Designing a minibinder against a Pseudomonadota esterase

The binder covers an exposed strand of this esterase, along with the neighbouring loops and helices. It is a 63-residue minibinder whose second strand pairs with the target's strand, while its helix lies alongside. Every structure and every verdict on binding here comes from computation, not experiment.

Target sequence: MTNTILYIHGLNSSPASTKASQLIAAMTDRGLQNQLRVPALHHHPRQAIAQLEALIAELGRPTLVGSSLGGYYATHLAERHGLKALLINPAVLPHELFDGYLGTQTNHYSGETWELTEDHVAALAELAVEPPADPARYQVWLQTGDETLDYRRAQAYYRHCALRIEAGGDHGFQGFAERLPMLFAFAGIASVS

Starting binder: MIIQAKLLVVDEDIDDYEINDDTVNVVWVFVKNLEQLKEAIDGLREDGRRIVSIKLRYLESFQ

Each step mutates the baseline, meaning the best design so far. Mutated residues always belong to the binder.

Problem 1. On the binder's second strand, Asn25 hydrogen-bonds to the backbone of target His160, and Phe30 rests against target Arg164 and Glu166. Asn33, in a loop, has no steady contact. What does Asn25→Phe + Phe30→Tyr + Asn33→Thr do?

Solution. The step is predicted to strengthen binding and becomes the baseline. Phe25 loses the hydrogen bond but still packs against His160, and Thr33 stays free. Tyr30 adds a hydrogen bond to Arg164, and binder Arg49 gains one to the target's Gln155 backbone. A hydroxyl suits this charged patch, though no single mutation can be credited.

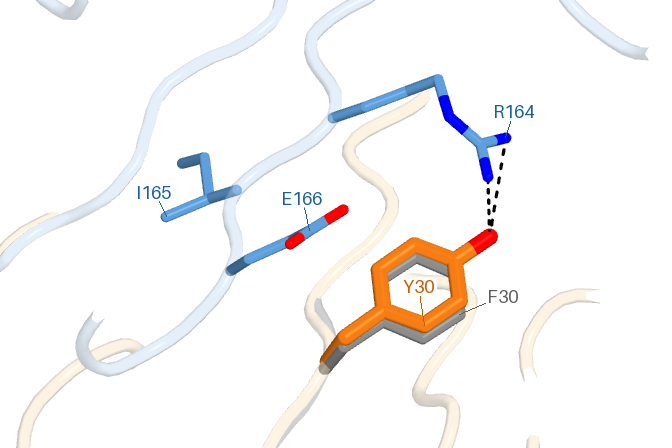
Phe30→Tyr beside target Arg164, Ile165 and Glu166, with the old side chain gray, the new one orange and the target's residues blue. These views use one predicted model apiece and draw its polar contacts as dashes; some don't hold up in repeat predictions, and the text doesn't count them.

Problem 2. Gln4, on the first strand, has no steady contact, while Phe25 leans on target His160. How does Gln4→Glu + Phe25→Tyr fare?

Solution. It is predicted to be tolerated, with no real change, so the baseline stays. Glu4 remains free and Tyr25 keeps the His160 contact. The added hydroxyl apparently finds no target partner.

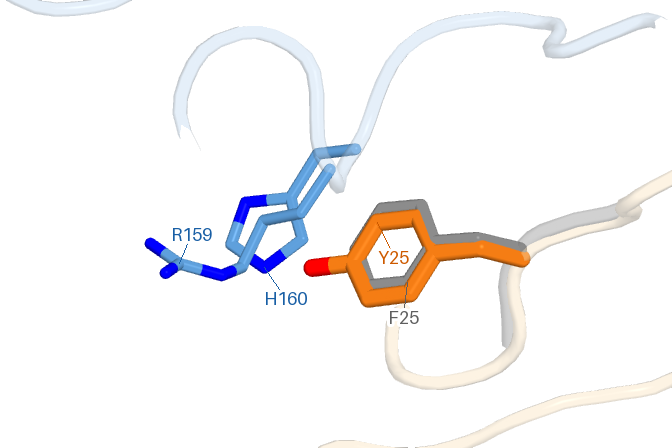
Phe25→Tyr near target Arg159 and His160.

Problem 3. Arg49, on the third strand, hydrogen-bonds to the backbone of target Gln155 and Arg159, and lies against Arg159 despite their like charges. What follows from Arg49→Tyr?

Solution. The variant is predicted to bind more weakly and is dropped. Tyr49 still touches Arg159 and bonds to the His160 backbone, but both original hydrogen bonds vanish. Arginine's ability to reach several backbone carbonyls probably outweighs the repulsion.

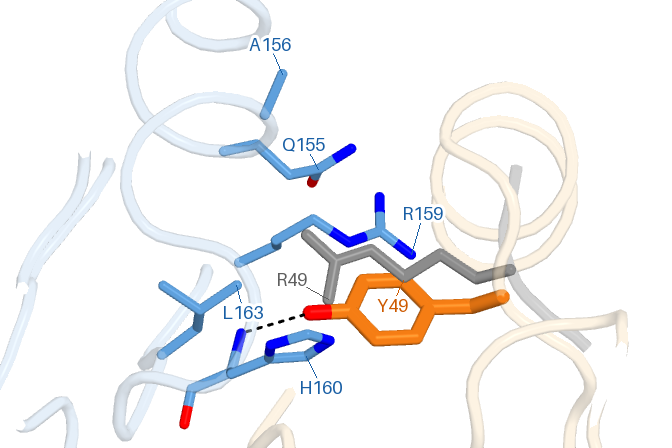
Arg49→Tyr among target Gln155, Arg159 and His160.

Problem 4. On the second strand, Val26 grazes target Cys161, Ala162 and Leu163, while Trp28 pairs with the target's strand and covers Arg164. Arg49 holds the target's backbone. What about Val26→Asp + Trp28→Tyr + Arg49→Leu?

Solution. This is predicted to be severely damaging and is discarded. Asp26 remains peripheral, Tyr28 keeps the pairing but leaves Arg164, and Leu49 packs without hydrogen bonds. Binder Asp11 and Asp47 each lose a bond to target Arg159, and binder Val27 leaves target Ile165. These losses probably add up.

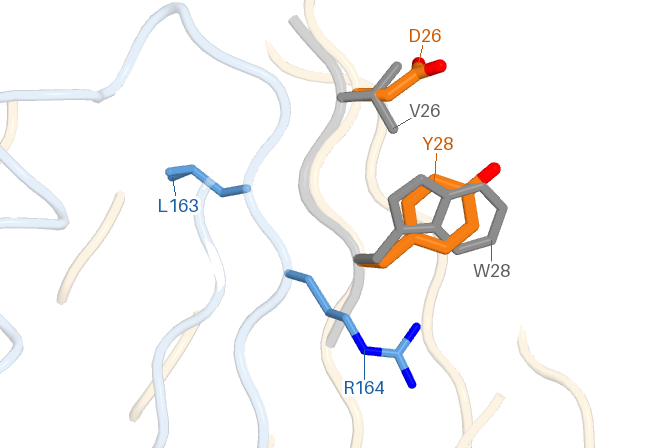
Trp28→Tyr and Val26→Asp with target Leu163 and Arg164.

Problem 5. Phe25 contacts target His160. In the binder's helix, Leu44 meets target Gln155 and Glu39 has no steady partner. What happens with Phe25→Val + Glu39→Trp + Leu44→Val?

Solution. Binding is predicted to weaken greatly, and the baseline stands. No reliable bound arrangement emerges, so contacts cannot explain the result. Shortening two interface side chains may contribute.

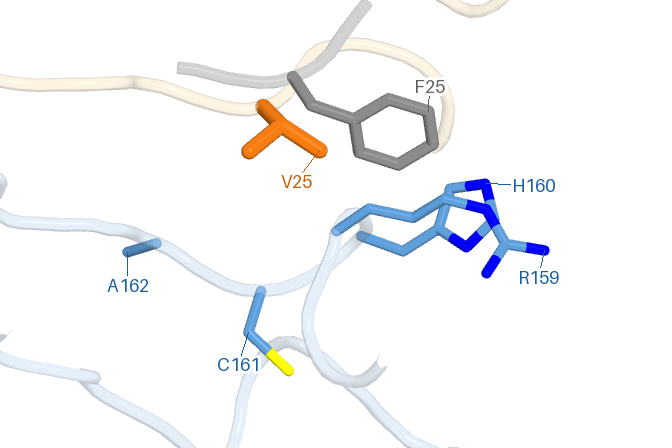
Phe25→Val near target Arg159, His160 and Ala162.

Problem 6. Asp11, on the first strand, forms a salt bridge with target Arg159 and a hydrogen bond with His160. Val26 skims the target's strand, and helical Gly43 skims Gln155. How does Asp11→Tyr + Val26→Asp + Gly43→Ala compare?

Solution. It is predicted to bind far more weakly and is set aside. Tyr11 touches both partners and hydrogen-bonds to Arg159, but cannot form a salt bridge. Asp26 adds nothing, and Ala43 bonds to Gln155 through its backbone. The binder's backbone at Asp47 and Gly48 releases Arg159. Removing a negative charge there is a plausible cause, though Asp26 may share the blame.

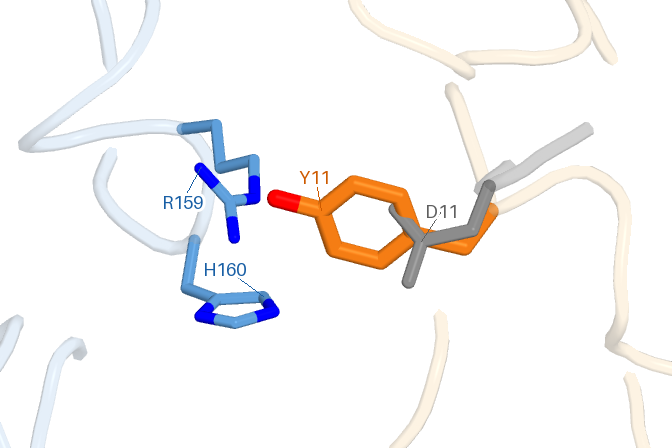
Asp11→Tyr beside target Arg159 and His160.

Problem 7. Val29, on the second strand, brushes target Ile165, and helical Glu46 has no steady contact. Gly48, in the following loop, and Arg49 both bond to target Arg159. What does Val29→Ala + Glu46→Phe + Gly48→Ile + Arg49→Tyr bring?

Solution. The combination is predicted to be very damaging and is not kept. It cannot be placed on the target with confidence, leaving no contacts to interpret. Tyr49 was already unfavourable alone, and isoleucine might strain a turn suited to glycine.

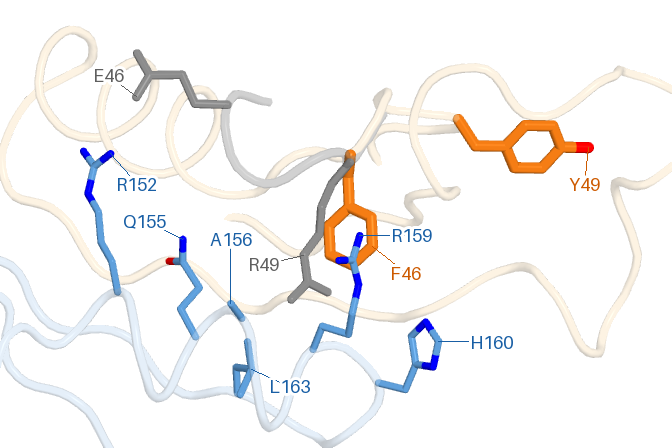
Arg49→Tyr and Glu46→Phe, laid onto the earlier design's pose, near target Arg152, Gln155 and Arg159.

Problem 8. Phe25 sits against target His160. What is the effect of Phe25→Ile alone?

Solution. It is predicted to weaken binding, so Phe25 stays. Ile25 still reaches His160, but binder Asp11 loses its salt bridge to target Arg159, and Asp47 and Gly48 lose their backbone bonds to it. Since tyrosine was tolerated, a flat ring may support this corner better than a branched side chain.

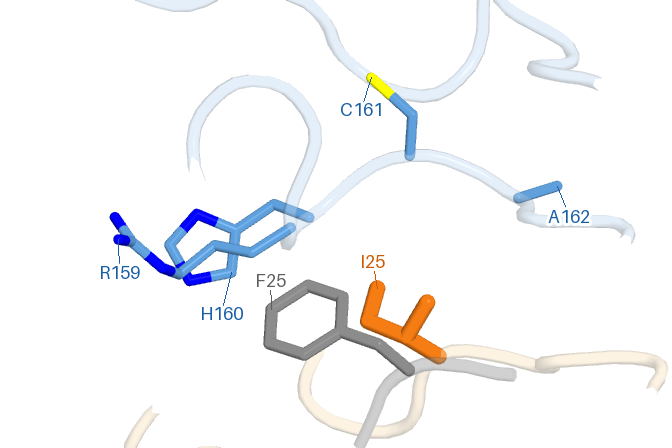
Phe25→Ile near target Arg159 and His160.

Problem 9. Ala40, in the helix, has no steady contact with the target. What comes of Ala40→Leu?

Solution. The mutation is predicted to be advantageous and joins the baseline. Leu40 reaches target Ile165, probably burying hydrophobic surface that alanine was too short to cover.

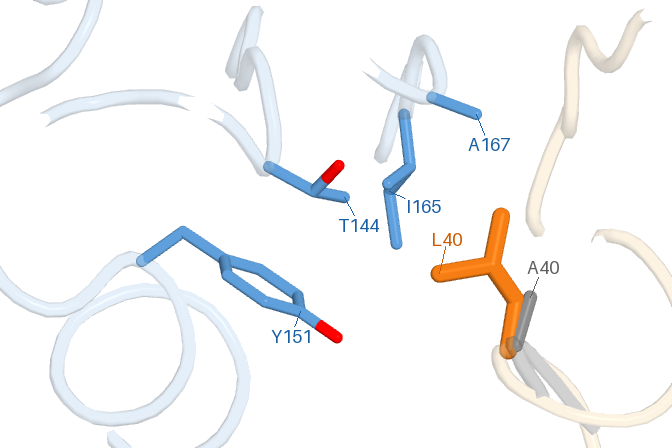
Ala40→Leu among target Thr144, Tyr151, Ile165 and Ala167.

Problem 10. Val29 only brushes target Ile165, and Phe62, in the binder's tail, lies against target Glu166 and Arg179. How does Val29→Leu + Phe62→Tyr do?

Solution. The pair is predicted to bind more tightly and is carried forward. Leu29 now packs against Ile165, while Tyr62 keeps both neighbours. Fuller hydrophobic contact is a likely reason, but the two mutations are not tested separately.

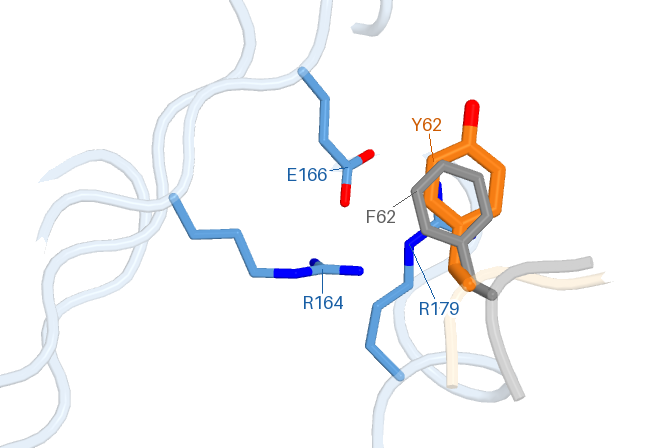
Phe62→Tyr beside target Arg164, Glu166 and Arg179.

Problem 11. Helical Gln36 touches target Ala167, and Tyr62 touches target Glu166 and Arg179. What results from Gln36→Lys + Tyr62→Trp?

Solution. Binding is predicted to weaken sharply, and neither mutation is kept. Both new residues retain the old partners, so the contacts leave the drop unexplained.

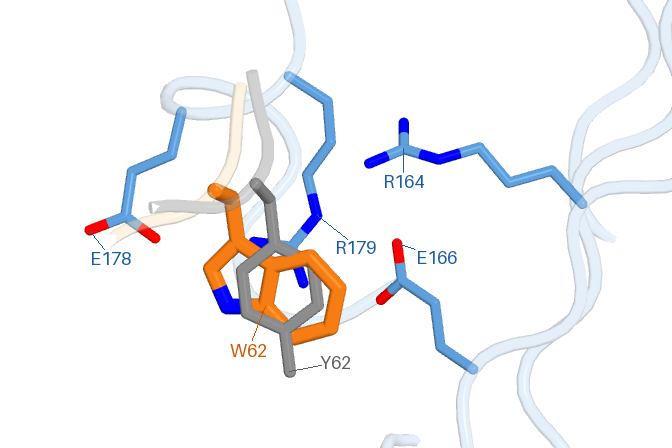
Tyr62→Trp near target Glu166, Glu178 and Arg179.

Problem 12. Phe25 meets target His160, Gln36 meets target Ala167, and Arg49 bonds to the target's backbone. What about Phe25→Met + Gln36→Asn + Arg49→Met?

Solution. This is predicted to be highly damaging, leaving the baseline unchanged. All three still touch the target, but Met49 makes no hydrogen bonds. Binder Asp47 gains a bond to target Gln155, yet Asp11, Asp47 and Gly48 each lose one to Arg159. The losses echo the single mutations at positions 25 and 49, suggesting that both contribute.

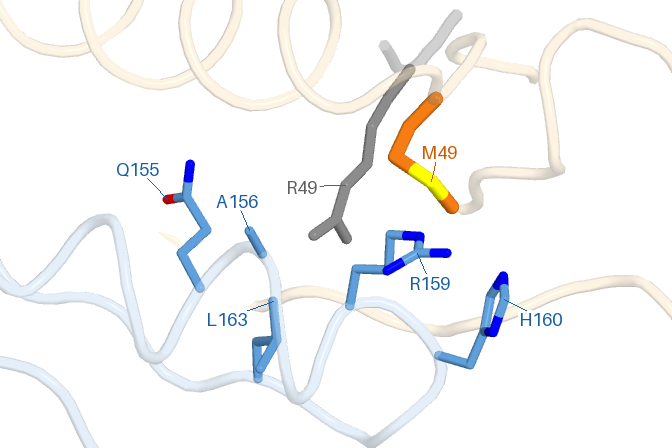
Arg49→Met among target Gln155, Arg159 and His160.

Problem 13. Val26 now pairs through its backbone with target Leu163. Asp47, in the helix, touches target Ala156 and holds Arg159 by a salt bridge and a backbone bond. How does Val26→Trp + Asp47→Thr fare?

Solution. It is predicted to bind more weakly and is dropped. Trp26 keeps the pairing, but Thr47 merely grazes Gln155, and binder Asp11 and Gly48 also lose bonds to Arg159. The missing carboxylate is the likelier cause.

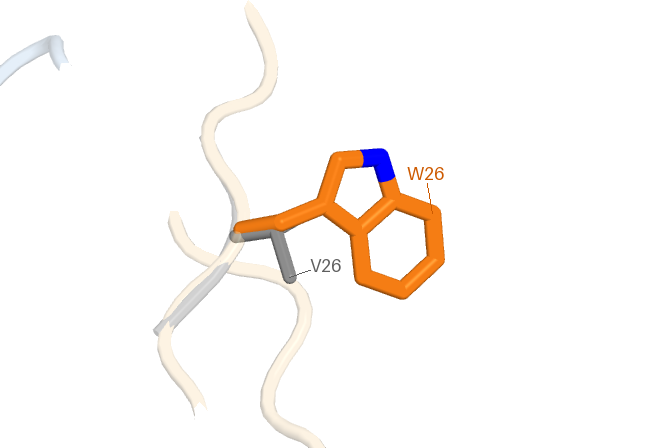
Val26→Trp, with no target residue close enough to be drawn.

Problem 14. Gly43 lies just within reach of target Gln155. What does Gly43→Ala do by itself?

Solution. It is predicted to be tolerated, without a clear gain, so the baseline stays. Ala43 and binder Tyr62 gain bonds from their backbones to target Gln155 and Glu178, respectively, but these seem to add little. Alanine here is thus unlikely to explain step 6.

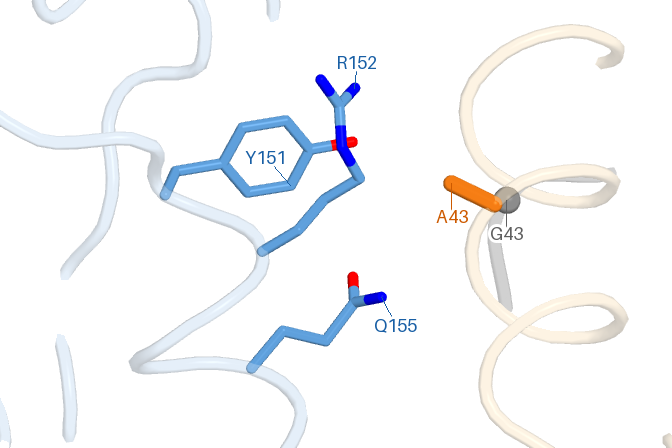
Gly43→Ala near target Tyr151, Arg152 and Gln155.

Problem 15. Asp47 pairs its charge with target Arg159, while Tyr62 rests on target Glu166 and Arg179. What follows from Asp47→Asn + Tyr62→Ile?

Solution. The step is predicted to weaken binding and is not retained. Ile62 keeps its neighbours, but Asn47 keeps only Ala156. Binder Asp11 and Gly48 lose bonds to Arg159, and Arg49 loses its bond to target Gln155. Asparagine resembles aspartate in shape, which points to charge, although Ile62 may also matter.

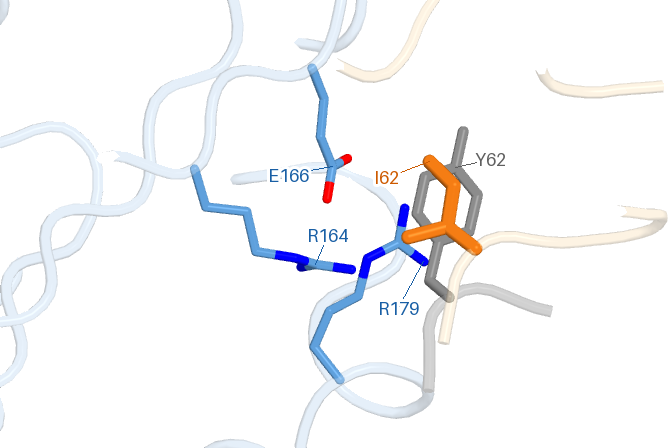
Tyr62→Ile beside target Arg164, Glu166 and Arg179.

Problem 16. Val26 pairs with target Leu163 and Gly43 skims target Gln155. Arg57 and Leu59, on the third strand, have no steady contacts. How does Val26→Arg + Gly43→Ala + Arg57→Ser + Leu59→Ile compare?

Solution. It is predicted to strengthen binding and becomes the baseline. Arg26 preserves the pairing, Ala43 bonds to Gln155, and Ser57 and Ile59 stay free. Elsewhere, binder Leu40 reaches target Ala167, Tyr62 hydrogen-bonds to target Arg179, and the Gln63 backbone bonds to target Arg164. Ala43 alone changed little, so the other mutations may help indirectly, perhaps by repositioning the tail.

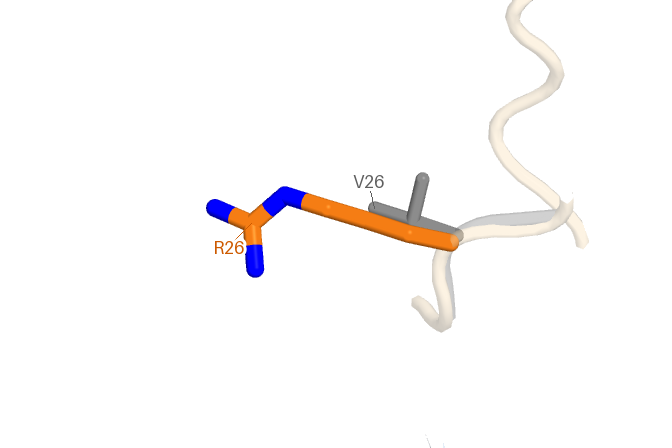
Val26→Arg, with no target residue near enough to be shown.

The design from step 16 is the best overall. It has a confidently modelled interface and is predicted to bind far more tightly than the start.

Final binder: MIIQAKLLVVDEDIDDYEINDDTVFRVWLYVKTLEQLKELIDALREDGRRIVSIKLSYIESYQ

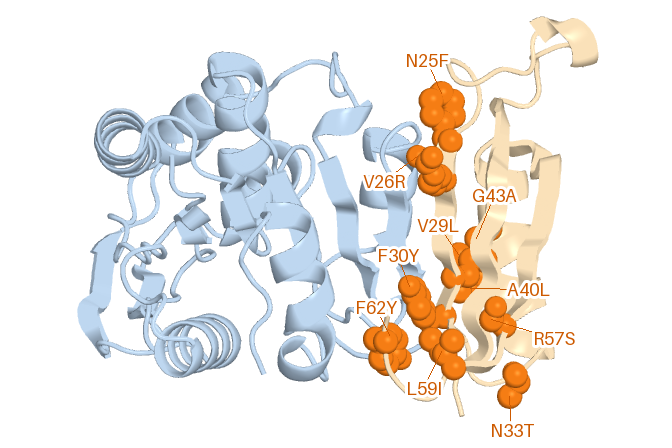
The final complex, with the target pale blue, the binder pale orange and side chains that differ from the start as orange spheres.

For this target, the predictions favor a binder strand whose backbone at positions 26, 28 and 30 pairs with target Leu163, Ile165 and Ala167. Hydrophobic side chains suit the adjoining surface: binder Leu29 covers Ile165, and Leu40 ends up against Thr144 and Ala167. Binder Trp28, Tyr30 and Tyr62 lay rings over target Arg164, Glu166 and Arg179, with the tyrosines adding hydrogen bonds.

Around target Arg159 and His160, the predictions favor aspartates at binder positions 11 and 47, glycine at 48, arginine at 49 and phenylalanine or tyrosine at 25. They argue against removing those charges or replacing that ring with an aliphatic side chain. Asp26, and Lys36 together with Trp62, also warrant caution, though they appear only in combined mutations.